User: The target is the bacterial NADPH dehydrogenase NamA.

Target sequence: MSKLFKPITFKNLTIKNRVMMAPMCMYSAKDGVVSDFHMAHLGARAVGGVGLIMVEATGVSPEGRISPYDAGIWDEKHVKAFKPIVSFCQNFGAAMGIQLAHAGRKASTDAPWLGEKALSPKNGGWQTLAPSAIPFNDESPIPKEMDFNDIKKVINDFTNAAKNANDAGFDVIEVHAAHGYLINEFLSPESNKRTDLYGGSIEGRARLLLEIISNIKTVWPENKPIFVRISTIDWIEGGVQLEDSVNLADMLKKVGVSLIDCSSGGISPYAKMNIYHGYQIKFAEEIKKQACIPVSAVGLITKPEFADYLVTSDLVDMVALGRELLRNPYWTLNAAYKLGVDIEWPNQYKRAKL

Starting minibinder sequence: MKFAELDVDDFEDAEEILEAVIEALVEDDADLVAVRKEVDGESSALAAMISEDSIDEDDLIFDVLILEPGKSEQIDDADEDELEELAEKFME

In silico complex, binder last:
Amino acid sequence: MSKLFKPITFKNLTIKNRVMMAPMCMYSAKDGVVSDFHMAHLGARAVGGVGLIMVEATGVSPEGRISPYDAGIWDEKHVKAFKPIVSFCQNFGAAMGIQLAHAGRKASTDAPWLGEKALSPKNGGWQTLAPSAIPFNDESPIPKEMDFNDIKKVINDFTNAAKNANDAGFDVIEVHAAHGYLINEFLSPESNKRTDLYGGSIEGRARLLLEIISNIKTVWPENKPIFVRISTIDWIEGGVQLEDSVNLADMLKKVGVSLIDCSSGGISPYAKMNIYHGYQIKFAEEIKKQACIPVSAVGLITKPEFADYLVTSDLVDMVALGRELLRNPYWTLNAAYKLGVDIEWPNQYKRAKL
Amino acid sequence: MKFAELDVDDFEDAEEILEAVIEALVEDDADLVAVRKEVDGESSALAAMISEDSIDEDDLIFDVLILEPGKSEQIDDADEDELEELAEKFME
Repeated sequence: MSKLFKPITFKNLTIKNRVMMAPMCMYSAKDGVVSDFHMAHLGARAVGGVGLIMVEATGVSPEGRISPYDAGIWDEKHVKAFKPIVSFCQNFGAAMGIQLAHAGRKASTDAPWLGEKALSPKNGGWQTLAPSAIPFNDESPIPKEMDFNDIKKVINDFTNAAKNANDAGFDVIEVHAAHGYLINEFLSPESNKRTDLYGGSIEGRARLLLEIISNIKTVWPENKPIFVRISTIDWIEGGVQLEDSVNLADMLKKVGVSLIDCSSGGISPYAKMNIYHGYQIKFAEEIKKQACIPVSAVGLITKPEFADYLVTSDLVDMVALGRELLRNPYWTLNAAYKLGVDIEWPNQYKRAKL
Repeated sequence: MKFAELDVDDFEDAEEILEAVIEALVEDDADLVAVRKEVDGESSALAAMISEDSIDEDDLIFDVLILEPGKSEQIDDADEDELEELAEKFME
């Protein structure tokens, strides 16, 4: 009957419920190294009963960060910092995922509370990369149009990041192909004007992503799942439309991707987004229906009953919660009570179980 | 969760839908009721539950989730008149 608290299995991984903590940038790392903040932040949601924690967009390289404060996974020091956090959360029953990311032309930007402005190389920034030399807006730096050596480096950086994620003990990797970052920049006709193998048709525009996945599979254990996050719609004429995303999801399914994490937008500052509760759910449902692949979606859902309805009615396979989990680390434990589902509480908190 | 489903085609107007939703939530003790609609192979739903802000059966307050292609919406704390109005729009 109710499915929100029923397990789901991807390859050899069983996730204890259908609640996913969405990847949310916290801008709290130093030189890519996660901190005591991340232990407290992620640990609280693991104790709070979430099924899957998806760690924030984590740079595969220093130049692939959004900001100087992004989490990173390109070096052994990052692996060492992640290990105790991953182990802690797993001991409380959360599956641990990490979103591997390269920010492309939107890289080299200050944190939101520091002004969210582009950082020049003189002011702690760096040269950005993109499929075409088209800035994000009039105030953004012009990115370097990537040559084939740049593309090879990015593929290698994602591959090394996946190896490092496995060494850190992560159960899931998610390739960030959304929100106007590098992979999305290749996917969208708005940002990709290339005439070589990496542009033009959907096959050309998807080539970088498919090659990244192919190379990740050489180092990521076959028994662990790979997720991909996509922007299902760019919200701009000439950009990615839902039909394109269905085609992409089908390609990703065929190369062994286990779940599509559905989001939207981010490719253009001029997009006319229509944001409302549940707005990404219908996009996710359409992809699931047409491509026959598990999906997750975020949509400003805060009510346990609505989250349970979405899963039980087979609209999505997992519900991604963002801001609500920031406000309430214990949302998942409380949702079980509200839904009349008996779940195991942490021993330390059993006396508070309602 | 106790979940009930209703088919929009079983009802002639929004008042009938409202009455059926209230019956399911109050008399039948469902936690959530979904009114389903299908047009040209595309499914839609109006899902309703009694809000935590409801005081008693005389002043019911609903939380509503509407899922339609391109027109999805969540409305918190709708009274009975608002729910009927939402149901009327949903039937179109």

Reply: All structures and outcomes here are computed predictions rather than measurements.

User: What happens with V64W and E73V in the binder?

Reply: The pair is predicted to weaken binding, so the starting design remains the baseline. On strand 4, tryptophan only grazes the target's F306, as valine does. On strand 5, V73 gains packing and a backbone hydrogen bond with the target's H277, but its neighbor Q74 loses F306, which may outweigh that gain.

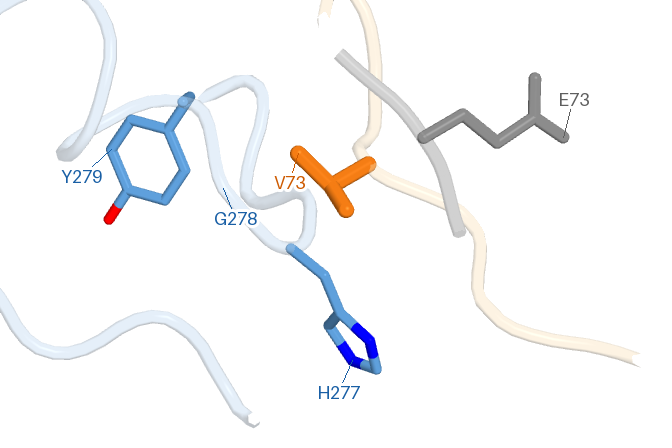
E73V beside the target's H277, G278 and Y279, with the old side chain gray, the new one orange and target residues blue. The close-ups each come from a single predicted structure, whose polar contacts are dashed; some don't hold up in repeat predictions, and the text doesn't count them.

User: What about A47Y, S72G and Q74F?

Reply: They are predicted to destabilize the complex severely, and no reliable pose emerges. In the baseline, A47 on strand 3 lies near the target's F306 and Y309, S72 rests on its G278, and Q74 meets its H277 and F306. Tyrosine may be too bulky at 47, but the cause is uncertain.

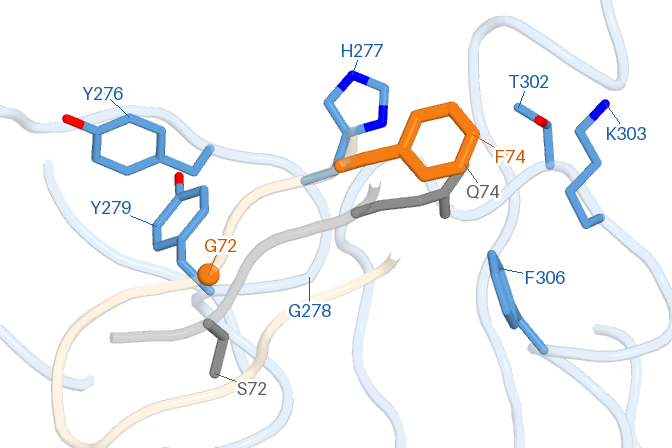
Q74F and S72G with the target's H277, G278 and F306.

User: And A45H with A48V, both on strand 3?

Reply: This candidate is predicted to strengthen binding and becomes the baseline. Where A45 only brushes the target's Y309, histidine hydrogen-bonds to it and packs against both it and L315. A47 also settles against the target's F306. A polar ring suits a tyrosine partner, and position 48 has no lasting contact either way, though neither change is tested alone.

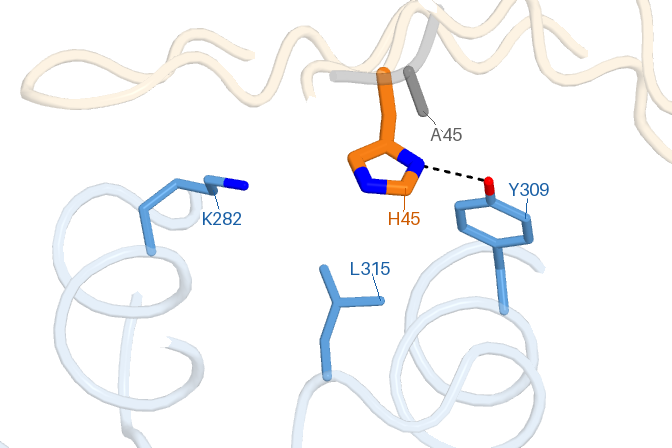
A45H near the target's K282, Y309 and L315.

User: How do E42R and L65Y fare?

Reply: Binding is predicted to weaken sharply. On strand 3, R42 removes a like-charge pairing with the target's E286 but finds no stable partner. On strand 4, Y65 keeps leucine's contact with the target's F306 and adds K303. However, the binder's D63 loses F306, A47 loses Y309 and M1 loses its backbone hydrogen bond to the target's S2. The larger ring may displace the sheet.

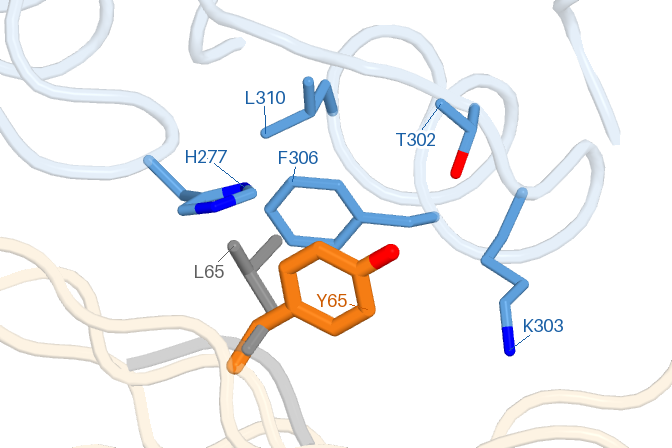
L65Y beside the target's K303 and F306.

User: Suppose E42R comes with H45A and A47V.

Reply: That combination is predicted to destabilize the complex. R42 again has no partner, and V47 meets the same target residues as alanine, F306 and Y309. Returning to A45 gives up the hydrogen bond to Y309 and the packing on it and L315, a plausible cost. The binder's P69 and Q74 also lose the target's K282 and H277, respectively.

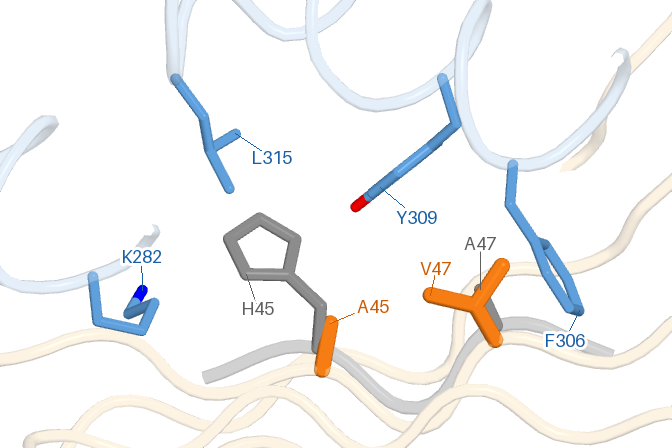
A47V and H45A with the target's F306, Y309 and L315.

User: What do M1Y, F3R and E68L do?

Reply: Together they are predicted to stabilize the complex, and all three carry forward. Y1 keeps methionine's packing on the target's E305 and L339 but loses S2, D308 and Y309. On strand 1, R3 lies against the target's Y309 and T312, as phenylalanine does, while position 68 on strand 4 still only skims its K282. The changed residues' contacts do not explain the gain. It may come from strand 5, where E73 forms a backbone hydrogen bond with the target's H277 and Q74 hydrogen-bonds to its T302.

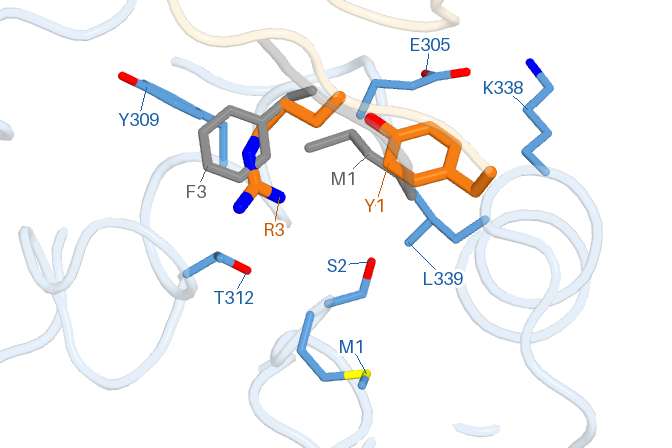
M1Y and F3R near the target's E305, Y309, T312 and L339.

User: How about R36A, A47F and L67V?

Reply: A large loss of binding is predicted, with no trustworthy pose. In the baseline, R36 on strand 2 just reaches the target's Y309, L67 on strand 4 lightly touches its I281, K282, L310 and L315, and A47 sits against its F306. An aromatic ring at 47 may again be too large, though the other changes could contribute.

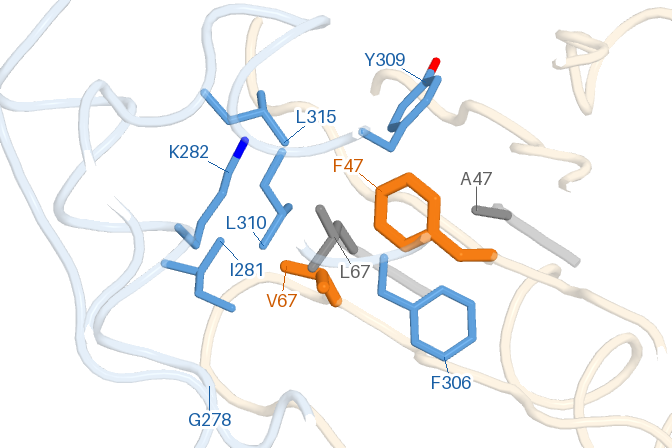
A47F and L67V with the target's I281, F306, Y309 and L310.

User: What comes of Y1F, V64L and E73K?

Reply: These are predicted to weaken binding. F1 keeps tyrosine's contacts with the target's E305 and L339, and L64 remains marginal against its F306. K73 loses glutamate's packing on the target's Y276 and the backbone bond to H277, and Q74 also leaves H277. A looser strand 5 is a possible explanation.

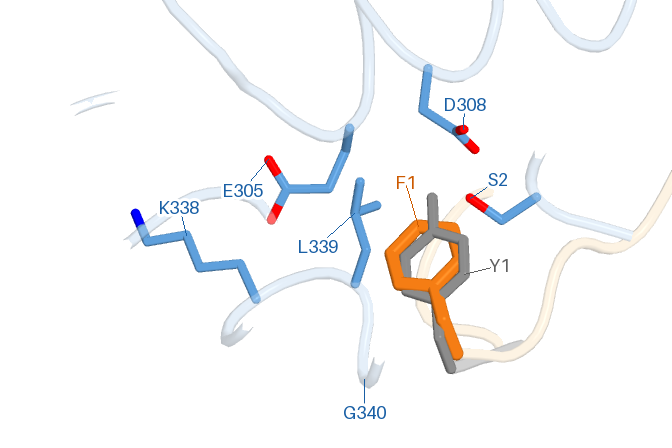
Y1F beside the target's E305 and L339.

User: And A34V with M49F?

Reply: The complex is predicted to be much less stable. On strand 2, valine meets the target's Y309, as alanine does. On strand 3, F49 keeps methionine's contacts with the target's E305 and F306 and adds K303. Elsewhere, the binder's R36 gains a hydrogen bond to Y309, but R3 loses T312, L32 loses E305 and G41 loses its backbone bond to K289. The extra bulk may shift the whole sheet.

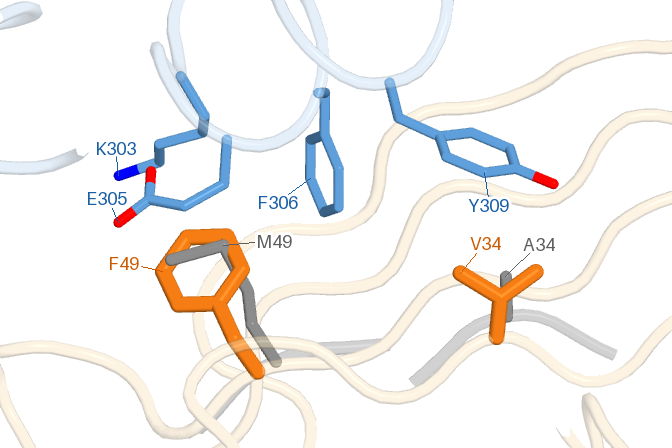
M49F and A34V against the target's K303, E305, F306 and Y309.

User: What is the effect of A47I and S72L?

Reply: They are predicted to weaken binding greatly. I47 adds the target's Y309 to alanine's contact with F306. L72 packs against the target's G278, I281 and I301, whereas serine only skirts the area around G278. Yet the binder's G41 and E73 lose their backbone bonds to K289 and H277, suggesting that the new hydrophobic contacts come at the expense of overall fit.

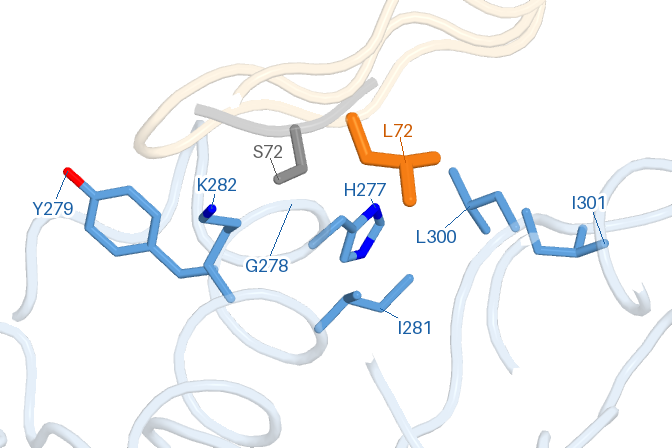
S72L near the target's G278, I281 and I301.

User: What about A34R, A47D and P69Y?

Reply: The prediction is a strongly destabilized complex whose arrangement is uncertain. In the baseline, A34 and A47 lie against the target's Y309 and F306, respectively, and the loop residue P69 glances off its K282. Burying charged groups against those rings could be costly, but there is no dependable pose to confirm it.

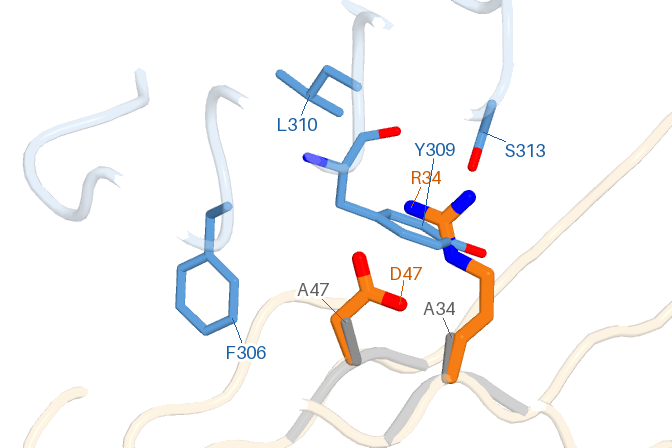
A47D and A34R, laid onto the baseline's pose, near the target's F306, Y309 and L310.

User: How does a candidate with H45V, V64F and Q74Y compare?

Reply: Its predicted binding is far weaker. V45 still touches the target's Y309 but loses the hydrogen bond and the L315 contact. Y74 keeps the target's F306 and gains K303, while giving up H277 and the hydrogen bond to T302. F64 remains peripheral to F306. The binder's R36 and S72 gain hydrogen bonds, but these apparently do not make up for the losses.

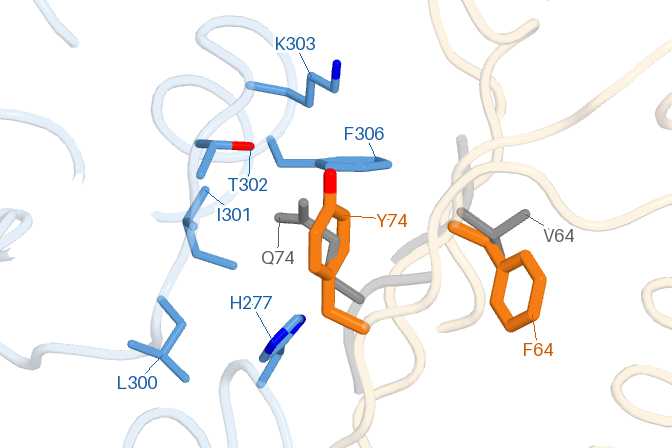
Q74Y and V64F with the target's H277, T302, K303 and F306.

User: What happens with M49I and I55E?

Reply: They are predicted to strengthen binding, giving a new baseline. I49 keeps the target's E305 and F306 and adds K303, while S72 gains a hydrogen bond to the backbone of its G278. F49 also reaches K303, so any advantage of isoleucine may lie in its compact shape, which suits a strand. Position 55, in a loop, makes no lasting target contact before or after, and its share of the gain is unknown.

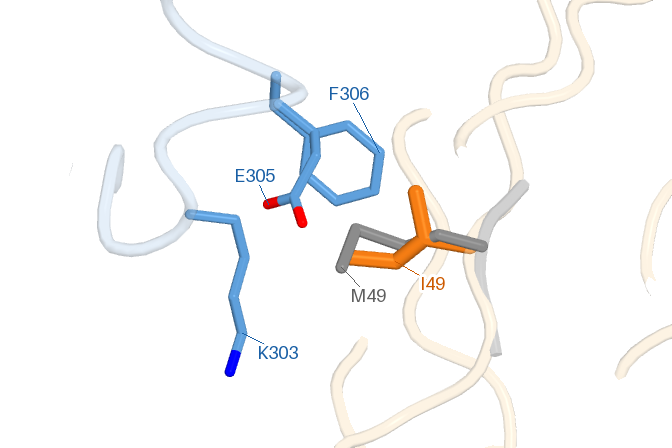
M49I against the target's K303, E305 and F306.

User: And L67W, S72H and Q74V?

Reply: This set is predicted to destabilize the complex substantially. W67 extends leucine's contact with the target's I281 to K282, E285, L310 and L315, and hydrogen-bonds to E285. However, H72 trades the target's G278, including its hydrogen bond, for K282, and V74 keeps F306 but cannot hydrogen-bond to T302. The binder's S43 also loses its backbone bond to K282. Broader packing seems not to repay these polar contacts.

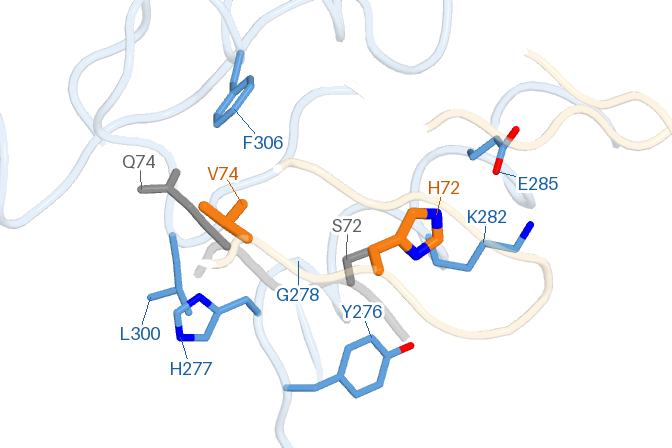
S72H and Q74V near the target's G278, K282 and F306.

User: Which design is best overall, and what does this target want?

Reply: The best carries M1Y, F3R, A45H, A48V, M49I, I55E and E68L. It is predicted to bind far more strongly than the start, with a confidently modelled interface.

Final sequence: YKRAELDVDDFEDAEEILEAVIEALVEDDADLVAVRKEVDGESSHLAVIISEDSEDEDDLIFDVLILLPGKSEQIDDADEDELEELAEKFME

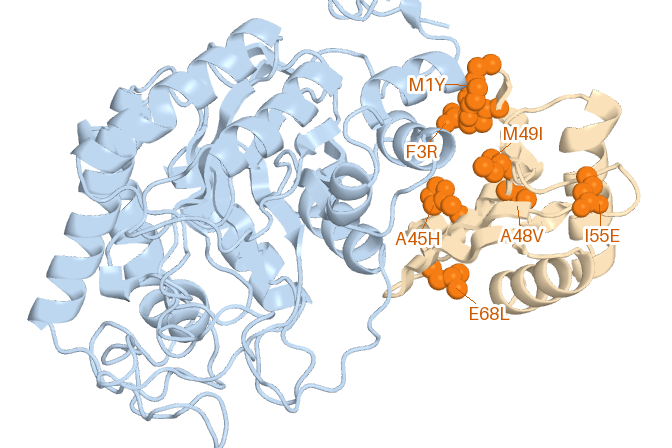
The final complex, with the target pale blue, the binder pale orange and side chains that differ from the start as orange spheres.

The predictions favor a sheet that fits closely over the target's helical F306 and Y309. The binder covers them with small A34 and A47 and medium aliphatic L32, I49 and L65, while L67 meets the target's I281. Y1 and R3 extend the contact to the target's L339 and T312.

Around that core, the predictions favor well-placed polar groups. The binder's H45 hydrogen-bonds to Y309, S72 to the G278 backbone and Q74 to T302. Its acidic D63 and E52 form salt bridges with the target's K303 and K338.

Since the changes come in groups, the cautions are inferences. The predictions disfavor bulk or charge at binder positions 34 and 47, aromatic rings at 49 and 65, larger residues at 64, and replacing H45, S72, E73 or Q74. New packing tends not to help when it costs existing hydrogen bonds.